The target is NADH dehydrogenase from Eubacteriales.

Target sequence: MVVKVCVGSACYVKGSHKVINRIKELIELNNLKDKVELKAAFCLGHCTNAVSVEIDETDIFGVDFNNVDEFFNTYIKKKVE

Starting minibinder sequence: SEPYRMAVRLAQISVEEQEDEELARKRRKVLDEIKEIAKKLEETNYEDFKLRREFDKKMVENANIYIDYLNQ

The predicted pose of the binder on its target:
């Protein structure tokens, strides 16, 4: 599974760095380093009020500090476990 | 408002927090390029779409150096 976090200027000011760090922390806490690859990207094609996160080049989500844990459990952990 | 100036400041903080000295040097080099592109963007009132793309490409490069380190 490849998870891309947008770091374009608009998303970066919304907290891309915090989203990256939390997702990386959750990957480690769940022992998923061998199953989930985290990457940065730009221009994911969706402007939201949150950081754009893409899974496997198919689905794009708006992620922020408030929903990152629920997002990870629902769309990353459950899918690769 | 200037999301490019804020993005540069946040990227600077991220590079300063980089614990690996070799990666910090790599990221500082990319950050200097980001700063130079931001200066050119300011000179064009942030209206140059090609420069916006170049800025975002370098932001991705800097972030992936950090992420590649985290994946080790």
């Amino acid at each position: 599974m490849v998870v891309k976090v947008c770091v374009g200027s608009a998303c970066y000011v919304k907290g891309s760095h915090k989203v990256i760090n939390r997702i990386k922390e959750l990957i480690e806490l769940n022992n998923l380093k061998d199953k989930v690859e985290l990457k940065a990207a730009f221009c994911l094609g969706h402007c939201t009020n949150a950081v754009s996160v893409e899974i496997d080049e198919t689905d794009i989500f708006g992620v922020d500090f408030n929903n990152v844990d629920e997002f990870f459990n629902t769309y990353i952990k459950k899918k690769v476990e | 408002s200037e999301p490019y100036r804020m993005a540069v400041r946040l990227a600077q903080i991220s590079v300063e927090e980089q614990e690996d000295e070799e990666l910090a040097r790599k990221r500082r080099k990319v950050l200097d390029e980001i700063k130079e592109i931001a200066k050119k963007l300011e000179e064009t009132n942030y209206e140059d779409f090609k420069l916006r793309r170049e800025f975002d490409k370098k932001m991705v490069e800097n972030a992936n150096i950090y992420i590649d380190y985290l994946n080790q």

The structures and binding effects described here are computed predictions, not experimental measurements.

## Mutant 1: V60M

Does the binder swap V60M weaken or strengthen the grip on the target?

Prediction: It weakens it. V60, on the binder's third helix, nestles against target V7, A40, A41 and F42. The mutant cannot be placed reliably, so its contacts are unknown. Methionine is also nonpolar, but may be too long for a site that suits compact valine. The starting sequence remains the working design.

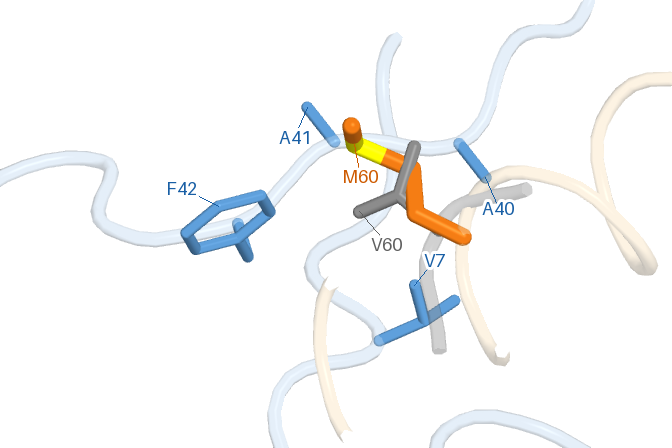
V60M beside target V7, A40, A41 and F42, with the old side chain gray, the new one orange and target residues blue. In every panel, a dashed line is a polar contact in that particular model; only those that persist from model to model count as bonds in the text.

## Mutant 2: D56T

What does D56T mean for binding?

Prediction: Decline. Binder D56, on helix 3, hydrogen-bonds to the backbone of target S9 and rests against target F42. Threonine yields no dependable bound structure. Its hydroxyl is probably a poor substitute for a carboxylate in that backbone bond.

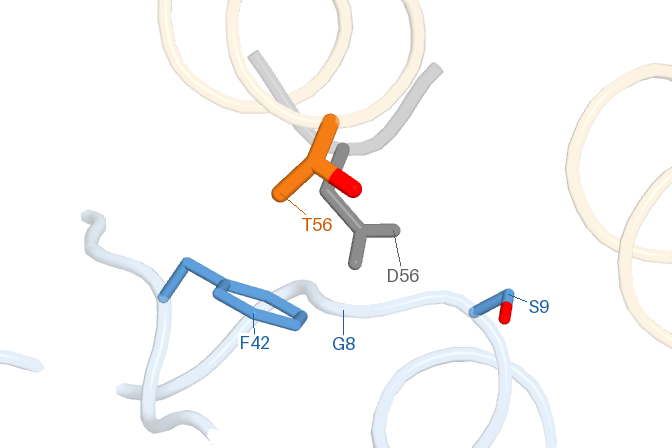
D56T with target G8, S9 and F42.

## Mutant 3: E54K

How does E54K change affinity for the target?

Prediction: It probably leaves it unchanged. Neither glutamate nor lysine keeps hold of the target from this helix 3 position, which may be why even a charge reversal is tolerated. The working design keeps E54.

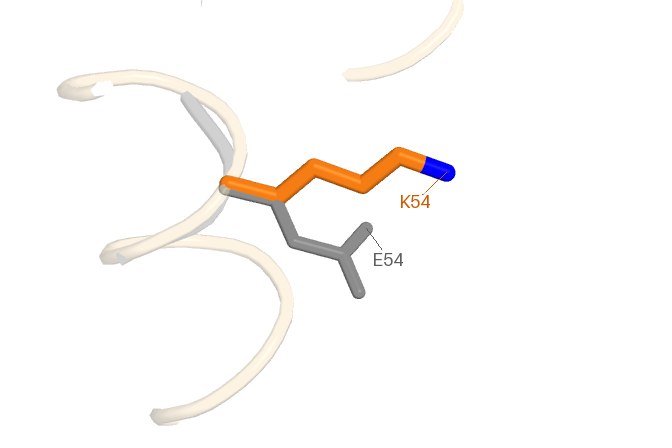
E54K, with no target residue close enough to show.

## Mutant 4: D56K

In which direction, if any, does D56K move binding?

Prediction: Downward; binding deteriorates. Aspartate's bond to the target S9 backbone is again at stake, and the mutant's placement is uncertain. Lysine is longer, positive and unable to accept a hydrogen bond with its charged tip. Together with D56T, this suggests a need for aspartate's short carboxylate.

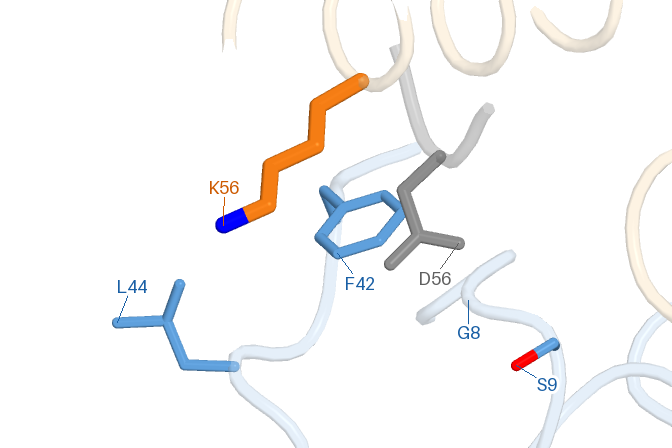
D56K with target G8, S9, F42 and L44.

## Mutant 5: L70I

Is L70I an upgrade?

Prediction: No, more of a sidegrade. Near the end of helix 3, leucine and isoleucine both lean on target K24. They are alike in size and hydrophobicity, and the different branching seems to matter little. L70 stays.

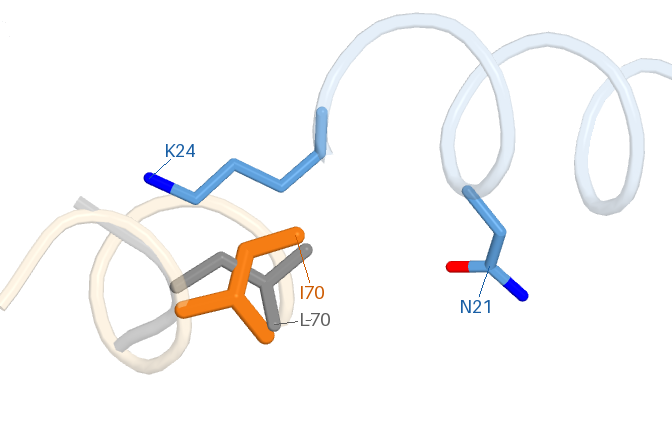
L70I with target N21 and K24.

## Mutant 6: R53A

Would you expect R53A to loosen or tighten the binder's grip?

Prediction: Neither; the grip is essentially unchanged. R53, on helix 3, only grazes target F42. Alanine makes no lasting contact, and binder K57 also loses touch with F42. Those contacts appear to contribute little here, and the swap is not kept.

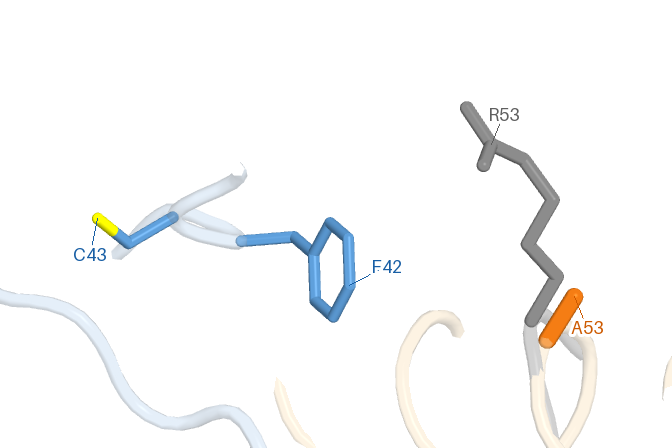
R53A with target F42 and C43.

## Mutant 7: S14W

What verdict describes the effect of S14W on binding?

Prediction: None. S14, on helix 1, just brushes target Y12 and H17. The much larger tryptophan lies against both and reaches target I20, but binder Y66 loses its contact with H17. The gain and loss may cancel, and S14 stays.

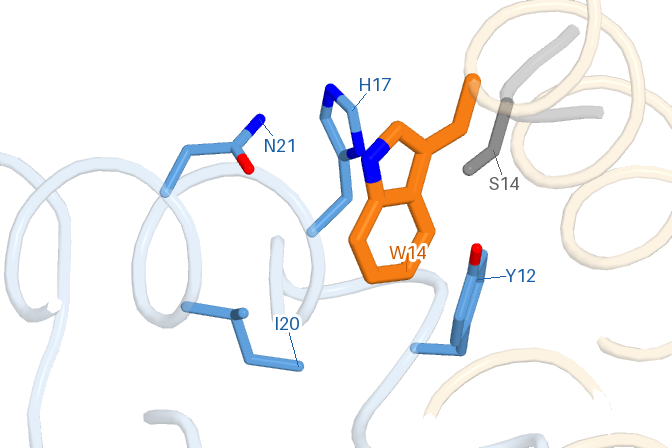
S14W with target Y12, H17, I20 and N21.

## Mutant 8: K57E

What does K57E do to affinity?

Prediction: It probably raises it. Lysine and glutamate both sit against target F42 from helix 3, so the contacts do not explain the gain. One possibility is that a negative charge suits the surroundings better, with binder R53 one helical turn away. K57E enters the working design.

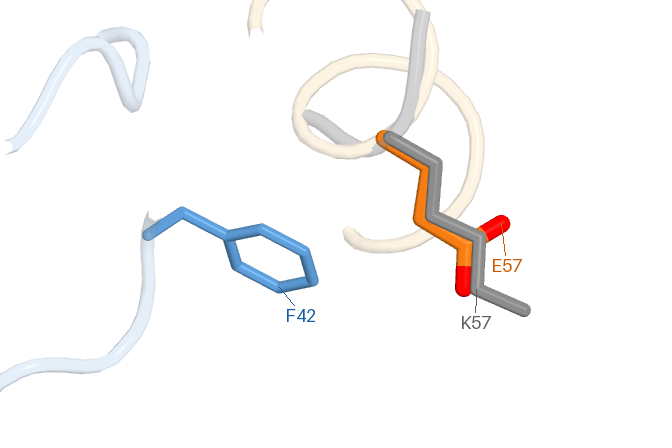
K57E beside target F42.

## Mutant 9: L10A

Which way, if at all, does binding shift with L10A?

Prediction: Sharply downward. In the working design, L10 on helix 1 presses against the ring of target Y12. No trustworthy bound arrangement emerges for alanine, whose lone methyl group likely leaves too much of leucine's space empty.

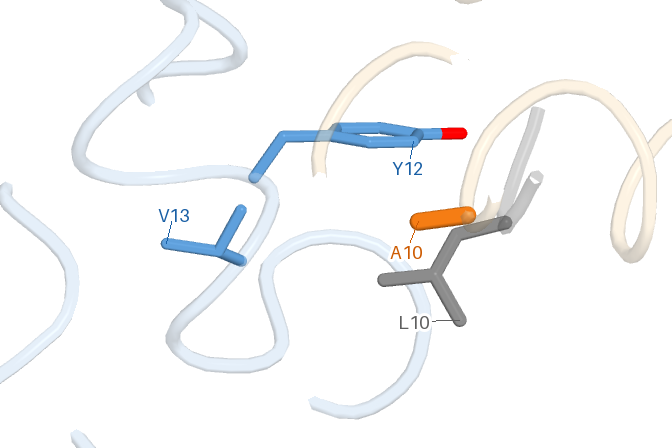
L10A with target Y12 and V13.

## Mutant 10: L10R

Does L10R count as an upgrade?

Prediction: No, a severe downgrade. Arginine has the length that alanine lacks, yet this mutant also has no reliable placement. It brings a charge to the spot where leucine meets target Y12, which probably calls for a well-fitted nonpolar group. L10 stays.

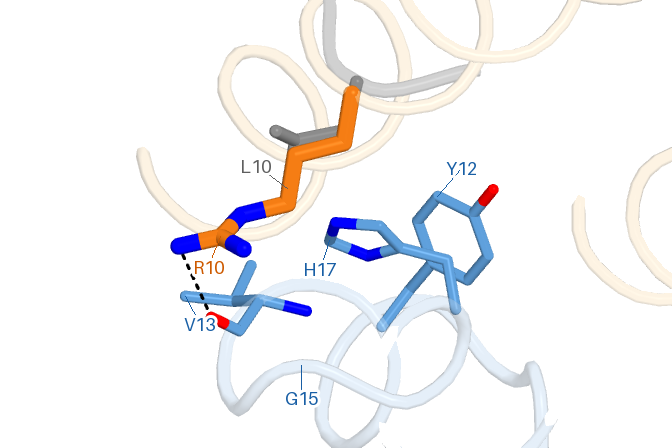
L10R with target Y12, V13, G15 and H17.

## Mutant 11: E2N and Y69W

Taken together, do E2N and Y69W weaken or strengthen the grip?

Prediction: They strengthen it. Binder position 2 lies in the opening loop and position 69 on helix 3. Neither holds a steady contact with the target before or after, so the contacts offer no explanation. One swap removes a charge and the other enlarges an aromatic ring, but their effects cannot be separated. Both join the working design.

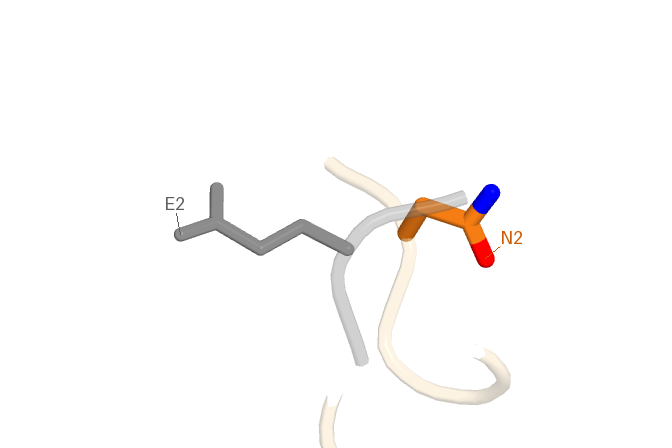
E2N, with no target residue near enough to draw.

## Mutant 12: A7V

What is the consequence of A7V for binding?

Prediction: None. On binder helix 1, alanine and valine both touch target S9 and Y12, and the mutant adds a contact between binder S14 and target H17. There seems to be room for a slightly larger side chain, but no reward. A7 stays.

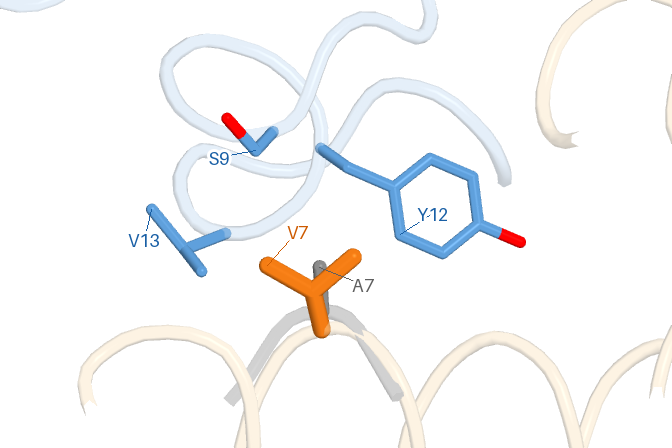
Binder A7V with target S9, Y12 and V13.

## Mutant 13: V60R

How does affinity respond to V60R?

Prediction: It probably falls a long way. Valine fits against the nonpolar patch of target V7, A40, A41 and F42, while the arginine mutant cannot be positioned with confidence. Excess length may hurt, as with methionine, and the cost of burying a charge could explain the larger drop. V60 stays.

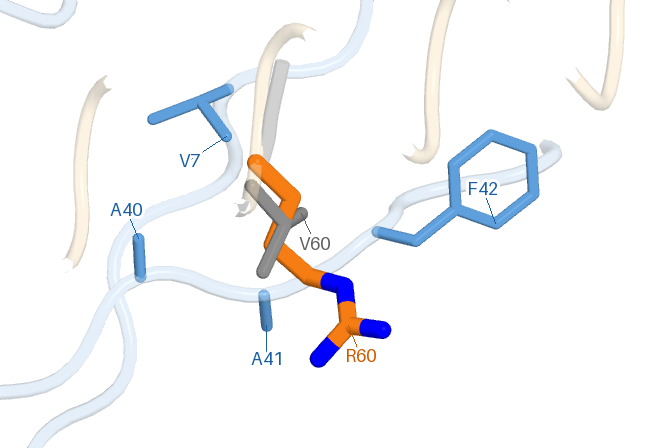
V60R with target V7, A40, A41 and F42.

## Mutant 14: L70G

For L70G, what is the direction of any change in binding?

Prediction: Downward; binding worsens. L70 touches target K24 and hydrogen-bonds to it through the backbone, whereas glycine has no stable contact. Binder N71 also loses its bond to K24, and binder D56 its contact with target G8. New contacts from binder S14 and Y66 to target H17 and I20, respectively, do not compensate. Flexible glycine may fray the end of helix 3, and the swap is dropped.

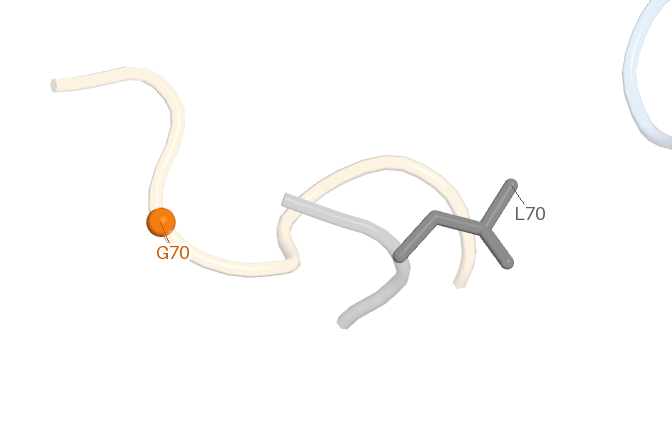
L70G, with the old binder overlaid on the new pose and no target residue close enough to show.

## Mutant 15: N62F

Would you call N62F an upgrade?

Prediction: Yes, an upgrade. N62, on helix 3, has no steady partner on the target, and phenylalanine only skims target Y12. Elsewhere, binder S14, M59 and Y66 gain contacts with target H17, V7 and I20, respectively, while binder V60 loses target A40. The nonpolar ring may help indirectly, by adjusting how the helices settle on the target. N62F joins the working design.

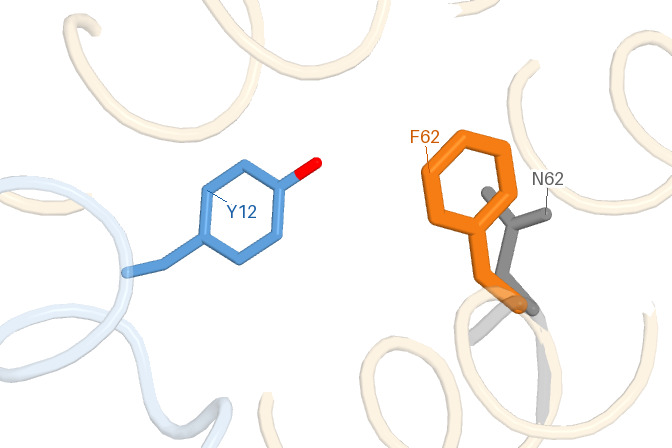
N62F beside target Y12.

## Mutant 16: L70R

Is the grip weaker or stronger with L70R?

Prediction: Neither; it is about the same. Arginine gives up leucine's contacts with target K24, and binder N71 loses its bond there, but the binder Y66 backbone gains one. Packing against target A40 passes from binder N64 to V60. Arginine suits a helix far better than glycine does, so helix support may matter more here than direct contact. L70 stays.

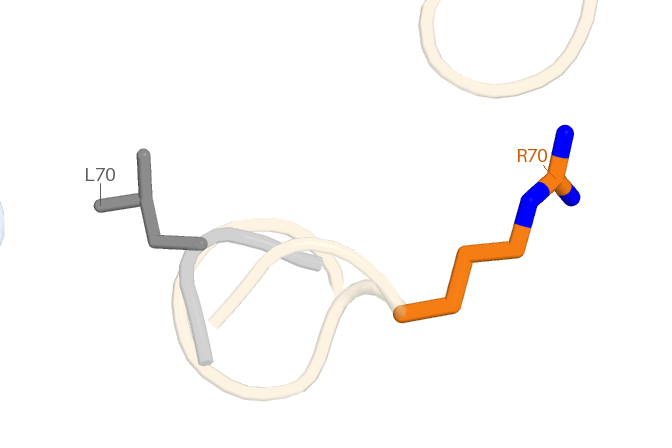
L70R, with the old binder superimposed on the new pose and no target residue within drawing range.

## Mutant 17: L10W

Which word sums up the effect of L10W on binding?

Prediction: Decline, and a steep one. Leucine now contacts both target Y12 and V13, while tryptophan retains only Y12. Its broad, rigid ring probably fits poorly. With alanine and arginine also faring badly, shape appears to matter as well as hydrophobicity, and L10 stays.

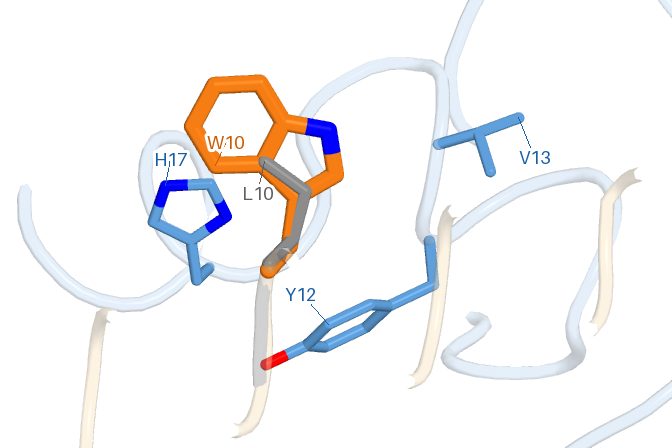
L10W with target Y12, V13 and H17.

## Mutant 18: N64V

How does N64V alter affinity?

Prediction: It probably leaves it as it is. N64, on helix 3, touches target A40 and hydrogen-bonds to its backbone. Valine does neither; binder V60 regains A40, while binder I67 loses target L38. The hydrogen bond may be worth little overall, since polar groups must give up water to form it. N64 stays.

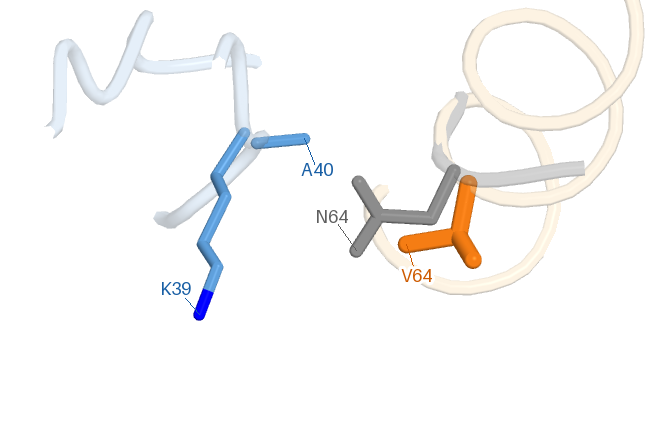
N64V with target K39 and A40.

## What the target favors

The best design in the series carries E2N, K57E, N62F and Y69W, and is predicted to bind far better than the start.

Final sequence: SNPYRMAVRLAQISVEEQEDEELARKRRKVLDEIKEIAKKLEETNYEDFKLRREFDEKMVEFANIYIDWLNQ

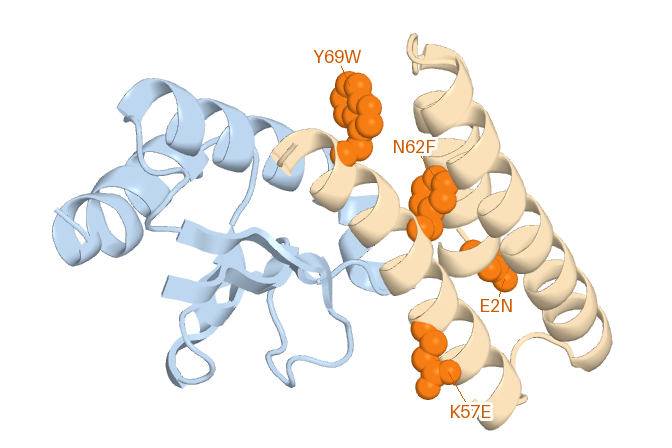
The final complex, with the target pale blue, the binder pale orange and the side chains that differ from the start as orange spheres.

Among the binder positions tested, three appear to carry the interface. The predictions favor leucine at 10, a medium-sized nonpolar side chain against target Y12 and V13; compact valine at 60, against target V7, A41 and F42; and aspartate at 56, bonded to the target S9 backbone. Binder M59, Y66 and I67 also line the modelled interface, but their preferences are untested.

Around this core, the predictions favor glutamate at binder position 57, phenylalanine at 62, and N2 with W69 as a pair. Positions 7, 14, 53, 54 and 64 tolerate the swaps tried without benefit, and position 70 accepts leucine, isoleucine or arginine. The predictions argue against a tiny, bulky or charged side chain at 10, a long one at 60, loss of the carboxylate at 56, and glycine at 70.